# Minibinder replacements against a DUF2384 domain-containing protein from Sphingomonadaceae

Target sequence: MNRPFAKRFNAPRLSPPEAARQGSATNAALKALGATEAVRFLNAHHDGLGGRPIDLAVASAEGLLAVETHLSSLPRE

Starting binder, 84 residues: MKKHKLVADPEGPKGSWGIALIEMDKGAIFIRMSAPKKIINEFIKDLEKLLNLSDKELIKEIKKLIEKYEEKYPDADITMNIIN

Folding the sequences together gives this model.
Amino acid sequence: MNRPFAKRFNAPRLSPPEAARQGSATNAALKALGATEAVRFLNAHHDGLGGRPIDLAVASAEGLLAVETHLSSLPRE
Amino acid sequence: MKKHKLVADPEGPKGSWGIALIEMDKGAIFIRMSAPKKIINEFIKDLEKLLNLSDKELIKEIKKLIEKYEEKYPDADITMNIIN
């Protein structure tokens, strides 16, 4: 099977580690907040974290750790 | 009634990233899309049409939907995670 020659579909997309971090952040947010609040949290600018949590998690392992640590620090309800 | 719950936010703070989360019987599907807001809203509306499918058929139809959007809008960046 020929590889696609349209590199925009493949090259700028998330690497396997980036995709894994996206999944990890999403899972942590879903478990901590539930679906509605997880979506709001991941996609909204967060002053304490310094950006959108989903972007921070995708960008680096350190960003993912910061997001996960923040979620772990939230009061339980 | 709808079988699955969809939560979507078509706009991030900068207006060009949307996310959707669909809860399934076992796990969830997360989708992130970078595209103009109008295209993200179209995608979310198409996701809503799929919410009565089984988990397996939902995953299959979402993958087809993503391929359709990537073909029609080659500058869109769409990622999908299956949670669980």

All structures and binding outcomes described here came from computation, and none was measured.

## 1. P74V

The replacement P74V, in a binder loop, left predicted binding about level with that of the parent, the best design so far. P74 had no persistent contact with the target, and valine only grazed target F9. A salt bridge between binder E70 and target R13 disappeared at no evident cost. The starting design remained the parent.

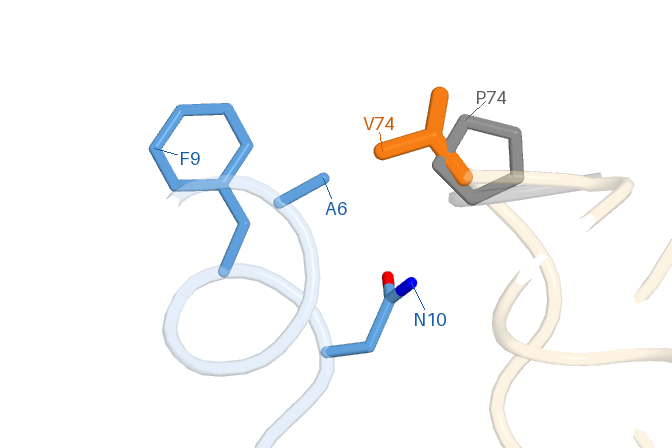
P74V near target A6, F9 and N10, with the old side chain in gray, the new one in orange and target residues in blue. Only one of the repeated predictions is pictured each time, with dashes for its possible hydrogen bonds; the description keeps to bonds found in a majority of the models.

## 2. G18S + I19T + F30H

G18S + I19T + F30H, on binder strands 2 and 3, was predicted to weaken binding and was dropped. In the parent, I19 packed against target V39 and N43, F30 lay against target Q22, T26 and I54, and G18 only brushed target N43. The variant could not be placed reliably. Making two hydrophobic contact residues more polar was a plausible cause, but this round could not separate the three replacements.

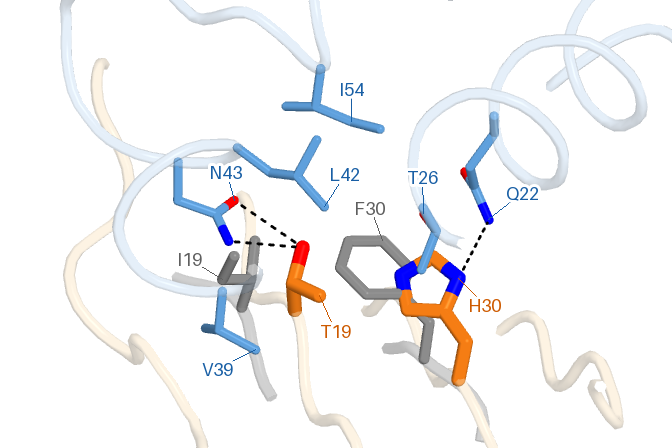
F30H and I19T with target Q22, T26, V39, L42, N43 and I54.

## 3. V7Y

With V7Y on strand 1, computed binding hardly moved, and the parent was kept. Valine had packed against A35, T36 and V39 of a target helix, whereas tyrosine reached only A35 and T36. Binder E11 also lost its backbone hydrogen bond to target N43. The position apparently had room for a large ring but gained nothing from it.

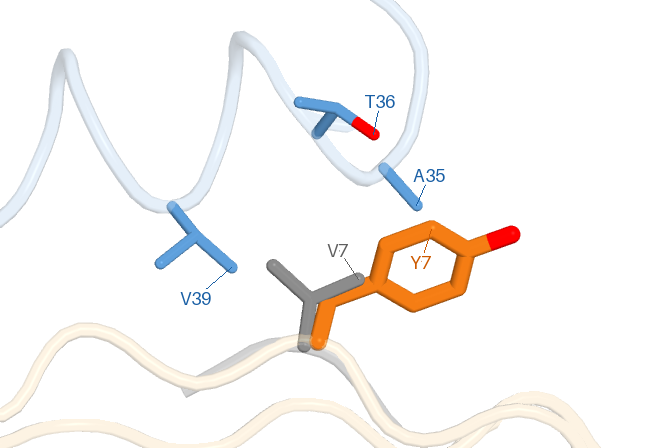
V7Y beside target A35, T36 and V39.

## 4. I83N

I83N, near the end of strand 4, made little difference to predicted binding and was not adopted. Isoleucine had rested on target G23, T26 and N27, which asparagine touched only lightly. Binder F30 and N81 gained packing with target L42 and Q22, respectively, while binder D9 and L21 lost packing with target N43 and A35. Close hydrophobic contact at position 83 therefore seemed dispensable.

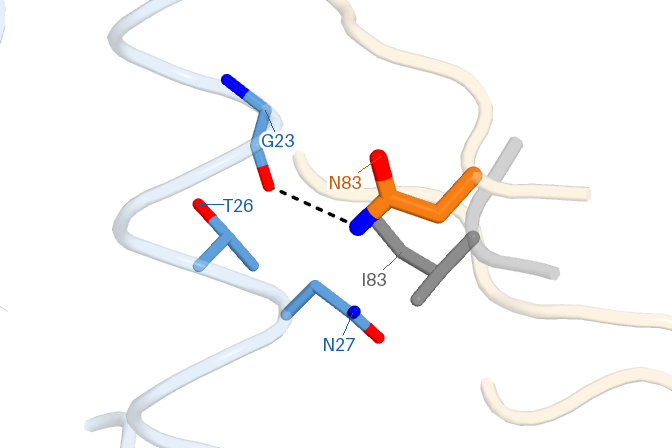
I83N beside target G23, T26 and N27.

## 5. F30W

Computed binding fell sharply with F30W on strand 3, so the parent stood. Phenylalanine had fitted against target Q22, T26 and I54, but the tryptophan variant had no dependable binding pose. Because tryptophan is also aromatic and largely hydrophobic, the result suggested that its larger double ring did not fit this site.

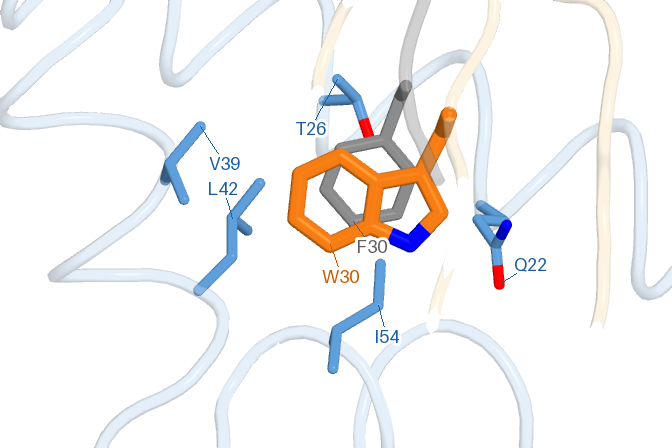
F30W among target Q22, T26, V39, L42 and I54.

## 6. F30H

F30H alone was predicted to destabilize the complex and was discarded. No trustworthy pose emerged to show what became of phenylalanine's contacts with target Q22, T26 and I54. Histidine is smaller, so excess bulk was an unlikely cause; its polar ring may have suited the surface around target I54 poorly. This replacement could have accounted for the outcome of round 2, although G18S and I19T remained untested on their own.

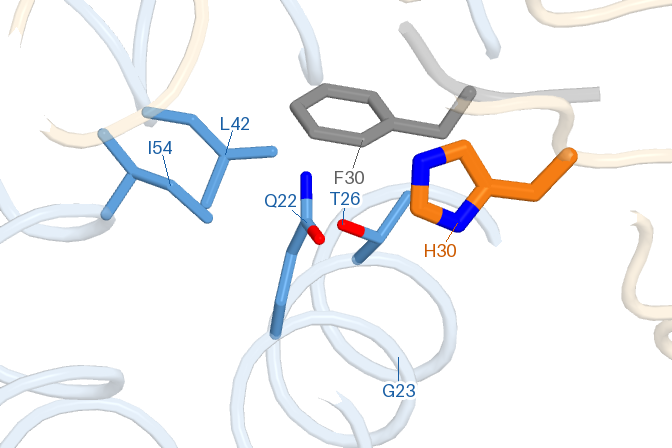
F30H among target Q22, G23, T26, L42 and I54.

## 7. D9P + E71D + I78K

D9P + E71D + I78K, on strand 1, helix 2 and strand 4, was predicted to weaken binding greatly and was rejected. Binder D9 had packed against target N43 and hydrogen-bonded to it, E71 had no stable target contact, and I78 only skimmed target R13. The variant's placement was uncertain. Proline could have distorted the strand, or lysine could have disturbed the fold or repelled target R13, but no single replacement could be blamed.

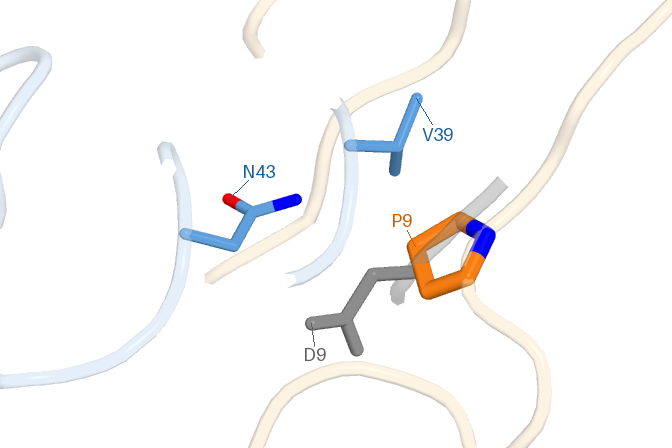
D9P beside target V39 and N43.

## 8. K5L

Under K5L, on strand 1, computed binding went down, and the parent was retained. Lysine had made only marginal contact with target T36, and the leucine variant could not be positioned with confidence. So small a contact did not explain the loss.

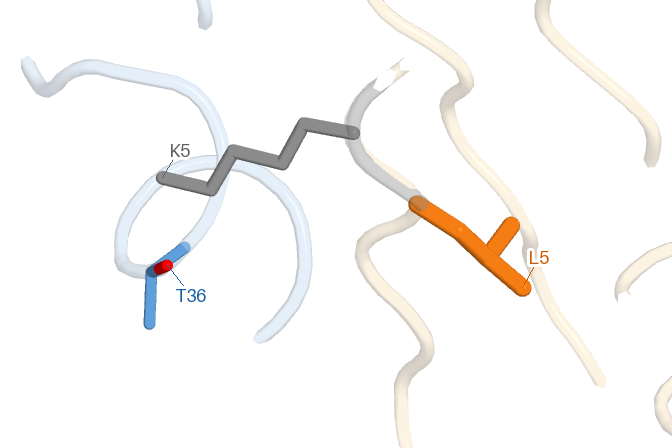
K5L near target T36, with the variant laid onto the parent's pose.

## 9. D9A

D9A on strand 1 left the predicted stability of the complex essentially unchanged and was not carried forward. Alanine still packed against target N43 but lacked aspartate's hydrogen bond to it. That bond thus appeared unnecessary, and removal of the carboxylate alone was unlikely to explain round 7.

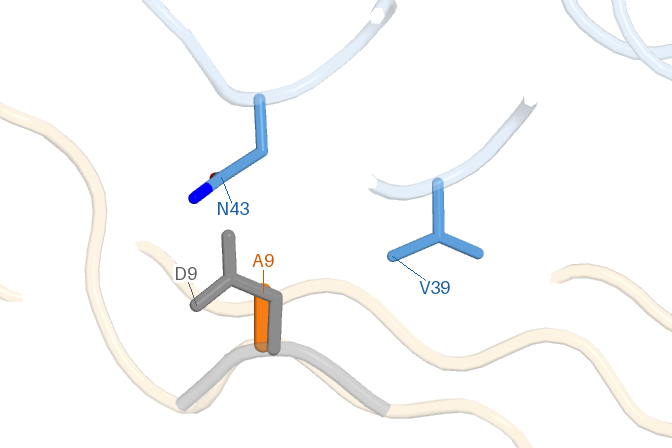
D9A beside target V39 and N43.

## 10. A28D

Predicted binding held roughly steady with A28D on strand 3, and the parent stayed in place. Both alanine and aspartate lay at the fringe of target L30, which may explain why a charge was tolerated. Binder L21 and F30 gained packing with target L30 and L42, respectively, while binder E23, T79 and N81 lost it with target A35, L14 and G23.

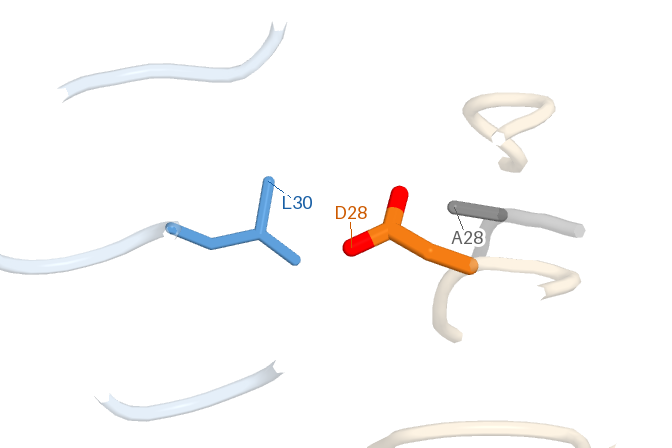
A28D near target L30.

## 11. I83Y

I83Y on strand 4 was predicted to weaken binding and was set aside. Isoleucine had lain against the target helix at G23, T26 and N27, whereas the tyrosine variant gave no convincing pose. Since asparagine had been tolerated here, the limit was probably size rather than polarity, with too little room for an aromatic ring against the helix.

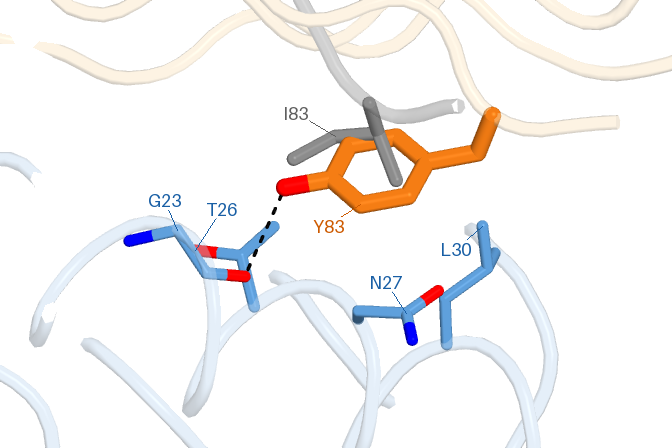
I83Y beside target G23, T26, N27 and L30.

## 12. A8S

A8S, on strand 1, had no appreciable effect on computed binding and was not kept. Alanine and serine each just reached target V39, so the added hydroxyl found no evident partner on the target. Binder N81 gained packing with target Q22, and binder D9 lost packing with target N43.

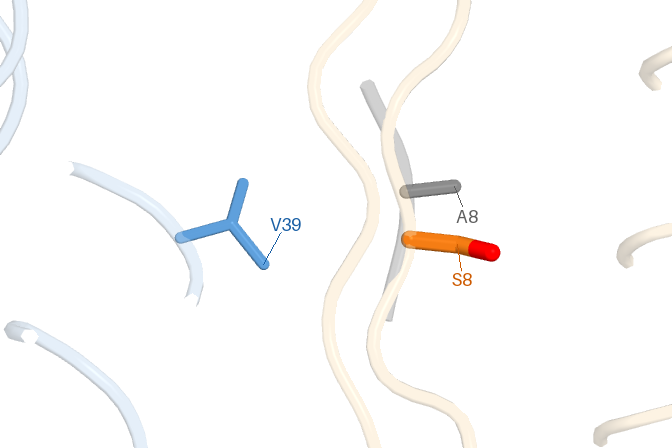
A8S near target V39.

## 13. D77N

Computed binding went up with D77N on strand 4, and this variant became the parent. Aspartate had formed a salt bridge with R13 in a target loop, whereas the neutral asparagine only brushed target A11, P12 and R13. Binder N81 gained packing with target Q22, while binder D9 lost packing and E11 lost a backbone hydrogen bond, both with target N43. These contacts did not readily explain the gain, but they suggested that the salt bridge had been worth little.

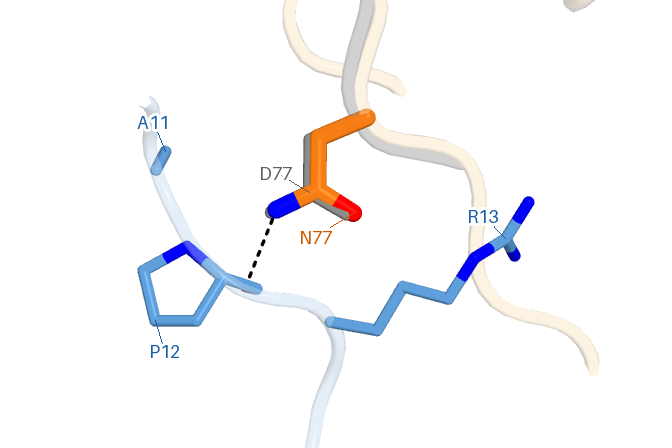
D77N beside target A11, P12 and R13.

## 14. W17D

W17D on strand 2 was predicted to stabilize the complex and joined D77N in the parent. Tryptophan had by then been only loosely in touch with target N43 and R52. Aspartate packed against R52, formed a salt bridge with it and made a backbone hydrogen bond to N43, although it also sat near the like charge of target D55. Binder D9 regained packing with target N43. A polar side chain seemed to suit this charged patch better than a bulky ring.

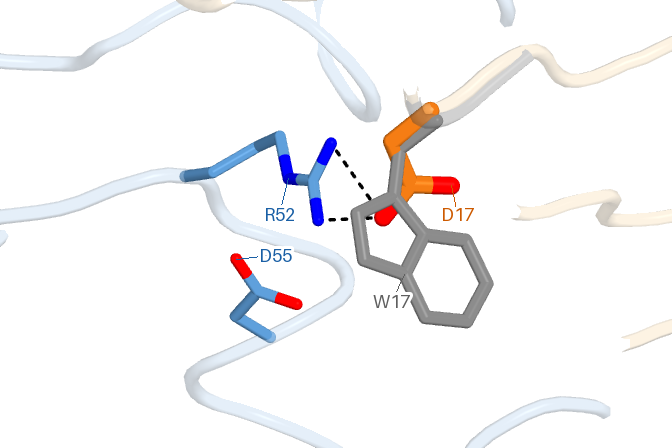
W17D beside target R52 and D55.

## 15. L21K

L21K, on strand 2, was predicted to destabilize the complex severely, and the parent was unchanged. Leucine had packed against a hydrophobic patch formed by target L30, A35 and V39. No reliable pose was found with lysine, probably because its charge would have been buried among side chains unable to compensate for it.

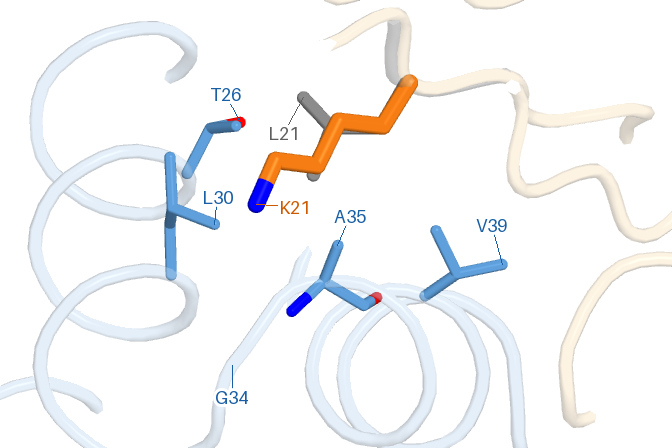
L21K with target T26, L30, G34, A35 and V39, the variant laid onto the parent's pose.

## 16. I78W

Predicted binding declined with I78W on strand 4, which was not retained. Isoleucine had only grazed target R13, and tryptophan made no lasting target contact. Binder R32, however, lost its packing against target I54. The effect may have been indirect, with the larger side chain disturbing the binder's own structure.

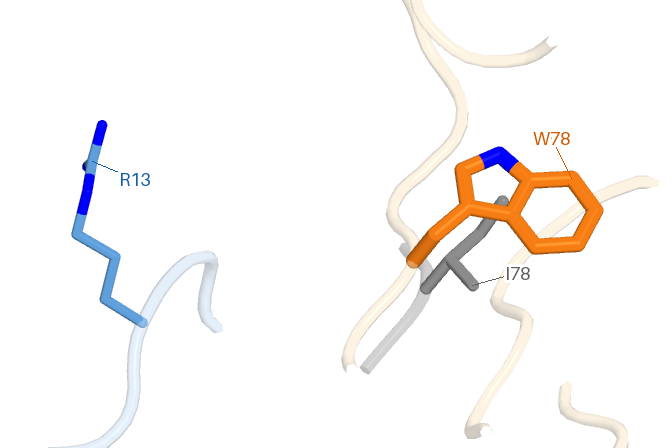
I78W near target R13.

## 17. D17K

D17K on strand 2 was predicted to strengthen binding, giving a new parent with D77N and lysine at position 17. Like aspartate, lysine packed against target R52 and made a backbone hydrogen bond to target N43. The charge pairing was reversed: lysine formed a salt bridge with target D55 and lay near the like charge of R52. Binder D9 also gained a backbone hydrogen bond to target N43. Either charge could evidently find a partner here, and lysine's longer, flexible chain may have fitted better.

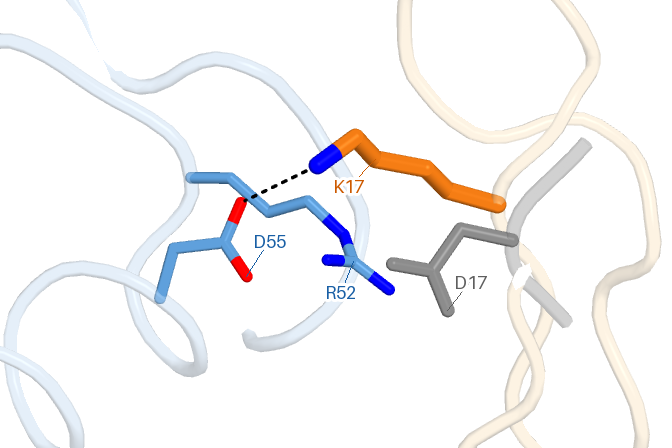
D17K beside target R52 and D55.

## 18. T79I

With T79I on strand 4, computed binding dropped steeply, and the replacement was abandoned. Isoleucine kept threonine's packing against target L14 but could not form its hydrogen bond to target Q22. Binder N81 also lost its hydrogen bond to the backbone of target A19 and its packing against target G23, and binder E23 lost contact with target A35. Exchanging a hydroxyl for hydrophobic bulk probably disrupted the polar contacts along this strand.

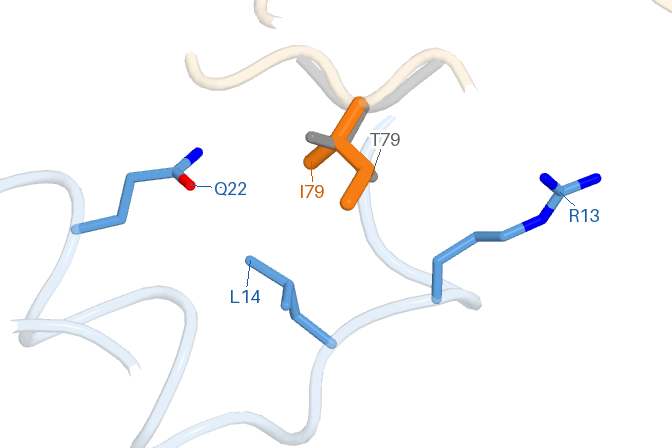
T79I with target R13, L14 and Q22, the parent laid onto the variant's pose.

## 19. V7N + F30L + N81Q

V7N + F30L + N81Q, on strands 1, 3 and 4, was predicted to strengthen binding, and all three were carried forward. Binder N7 kept valine's packing against target A35 and T36, gave up V39 and added a hydrogen bond to T36. Binder L30 packed only against target Q22, losing phenylalanine's contacts with T26 and I54. Binder Q81 preserved the hydrogen bonds to target Q22 and the A19 backbone, while its packing moved from Q22 and G23 to A19.

Elsewhere, binder D9 gained packing with target V39 and R40, and binder I19 with target I54. Binder L21 and E23 lost contact with target A35, as did binder T79 with target L14. The new hydrogen bond and the repacking may have helped, but no replacement was isolated.

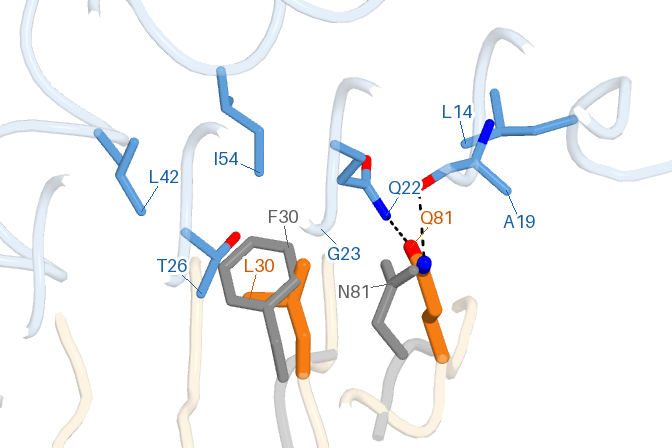
N81Q and F30L with target L14, A19, Q22, G23, T26, L42 and I54.

## The best design and the target's preferences

The best design came from round 19 and carried V7N + W17K + F30L + D77N + N81Q. Its predicted binding was far stronger than that of the starting design, and its interface was modelled with confidence.

Final sequence: MKKHKLNADPEGPKGSKGIALIEMDKGAILIRMSAPKKIINEFIKDLEKLLNLSDKELIKEIKKLIEKYEEKYPDANITMQIIN

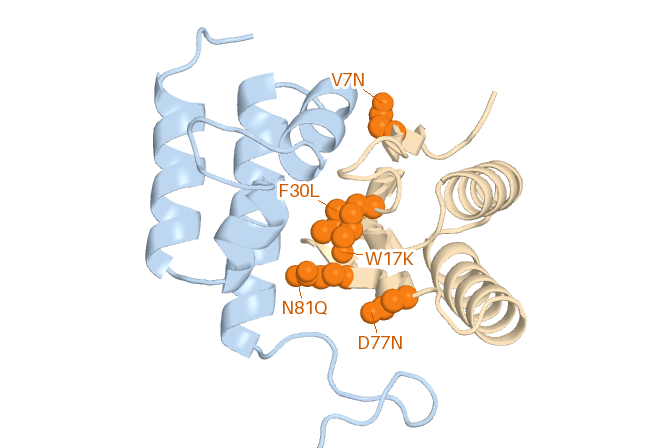
The whole final complex, with the target in pale blue, the binder in pale orange and side chains that differ from the start as orange spheres.

The predictions favored a hydrophobic center on the binder's sheet, with I19 against target V39, L42, N43 and I54, and L21 against target L30 and V39. Binder position 30 accepted phenylalanine or, alongside two other replacements, leucine. Position 83, facing target G23 and T26, accepted isoleucine or asparagine.

Around this center, the predictions favored polar residues. Binder N7 hydrogen-bonded to target T36, Q81 to target A19 and Q22, and D9 and K17 made backbone hydrogen bonds to target N43. Binder R32 hydrogen-bonded to target Q22 and formed a salt bridge with target D55. At binder position 17, lysine was preferred to aspartate and aspartate to tryptophan, although in the final model lysine packed against target R52 without its salt bridge to D55. Neutral asparagine was preferred to aspartate at position 77. Threonine was much preferred to isoleucine at position 79, though it ended up against target R13 without its hydrogen bond to Q22.

The predictions argued most strongly against lysine at binder position 21, tryptophan at 30 and isoleucine at 79, and against D9P + E71D + I78K as a set. They also disfavored histidine at 30, tyrosine at 83, tryptophan at 78 and leucine at 5. Overall, they favored moderately sized hydrophobic side chains at the center, no buried charge there, and hydrogen-bonding groups at the edges.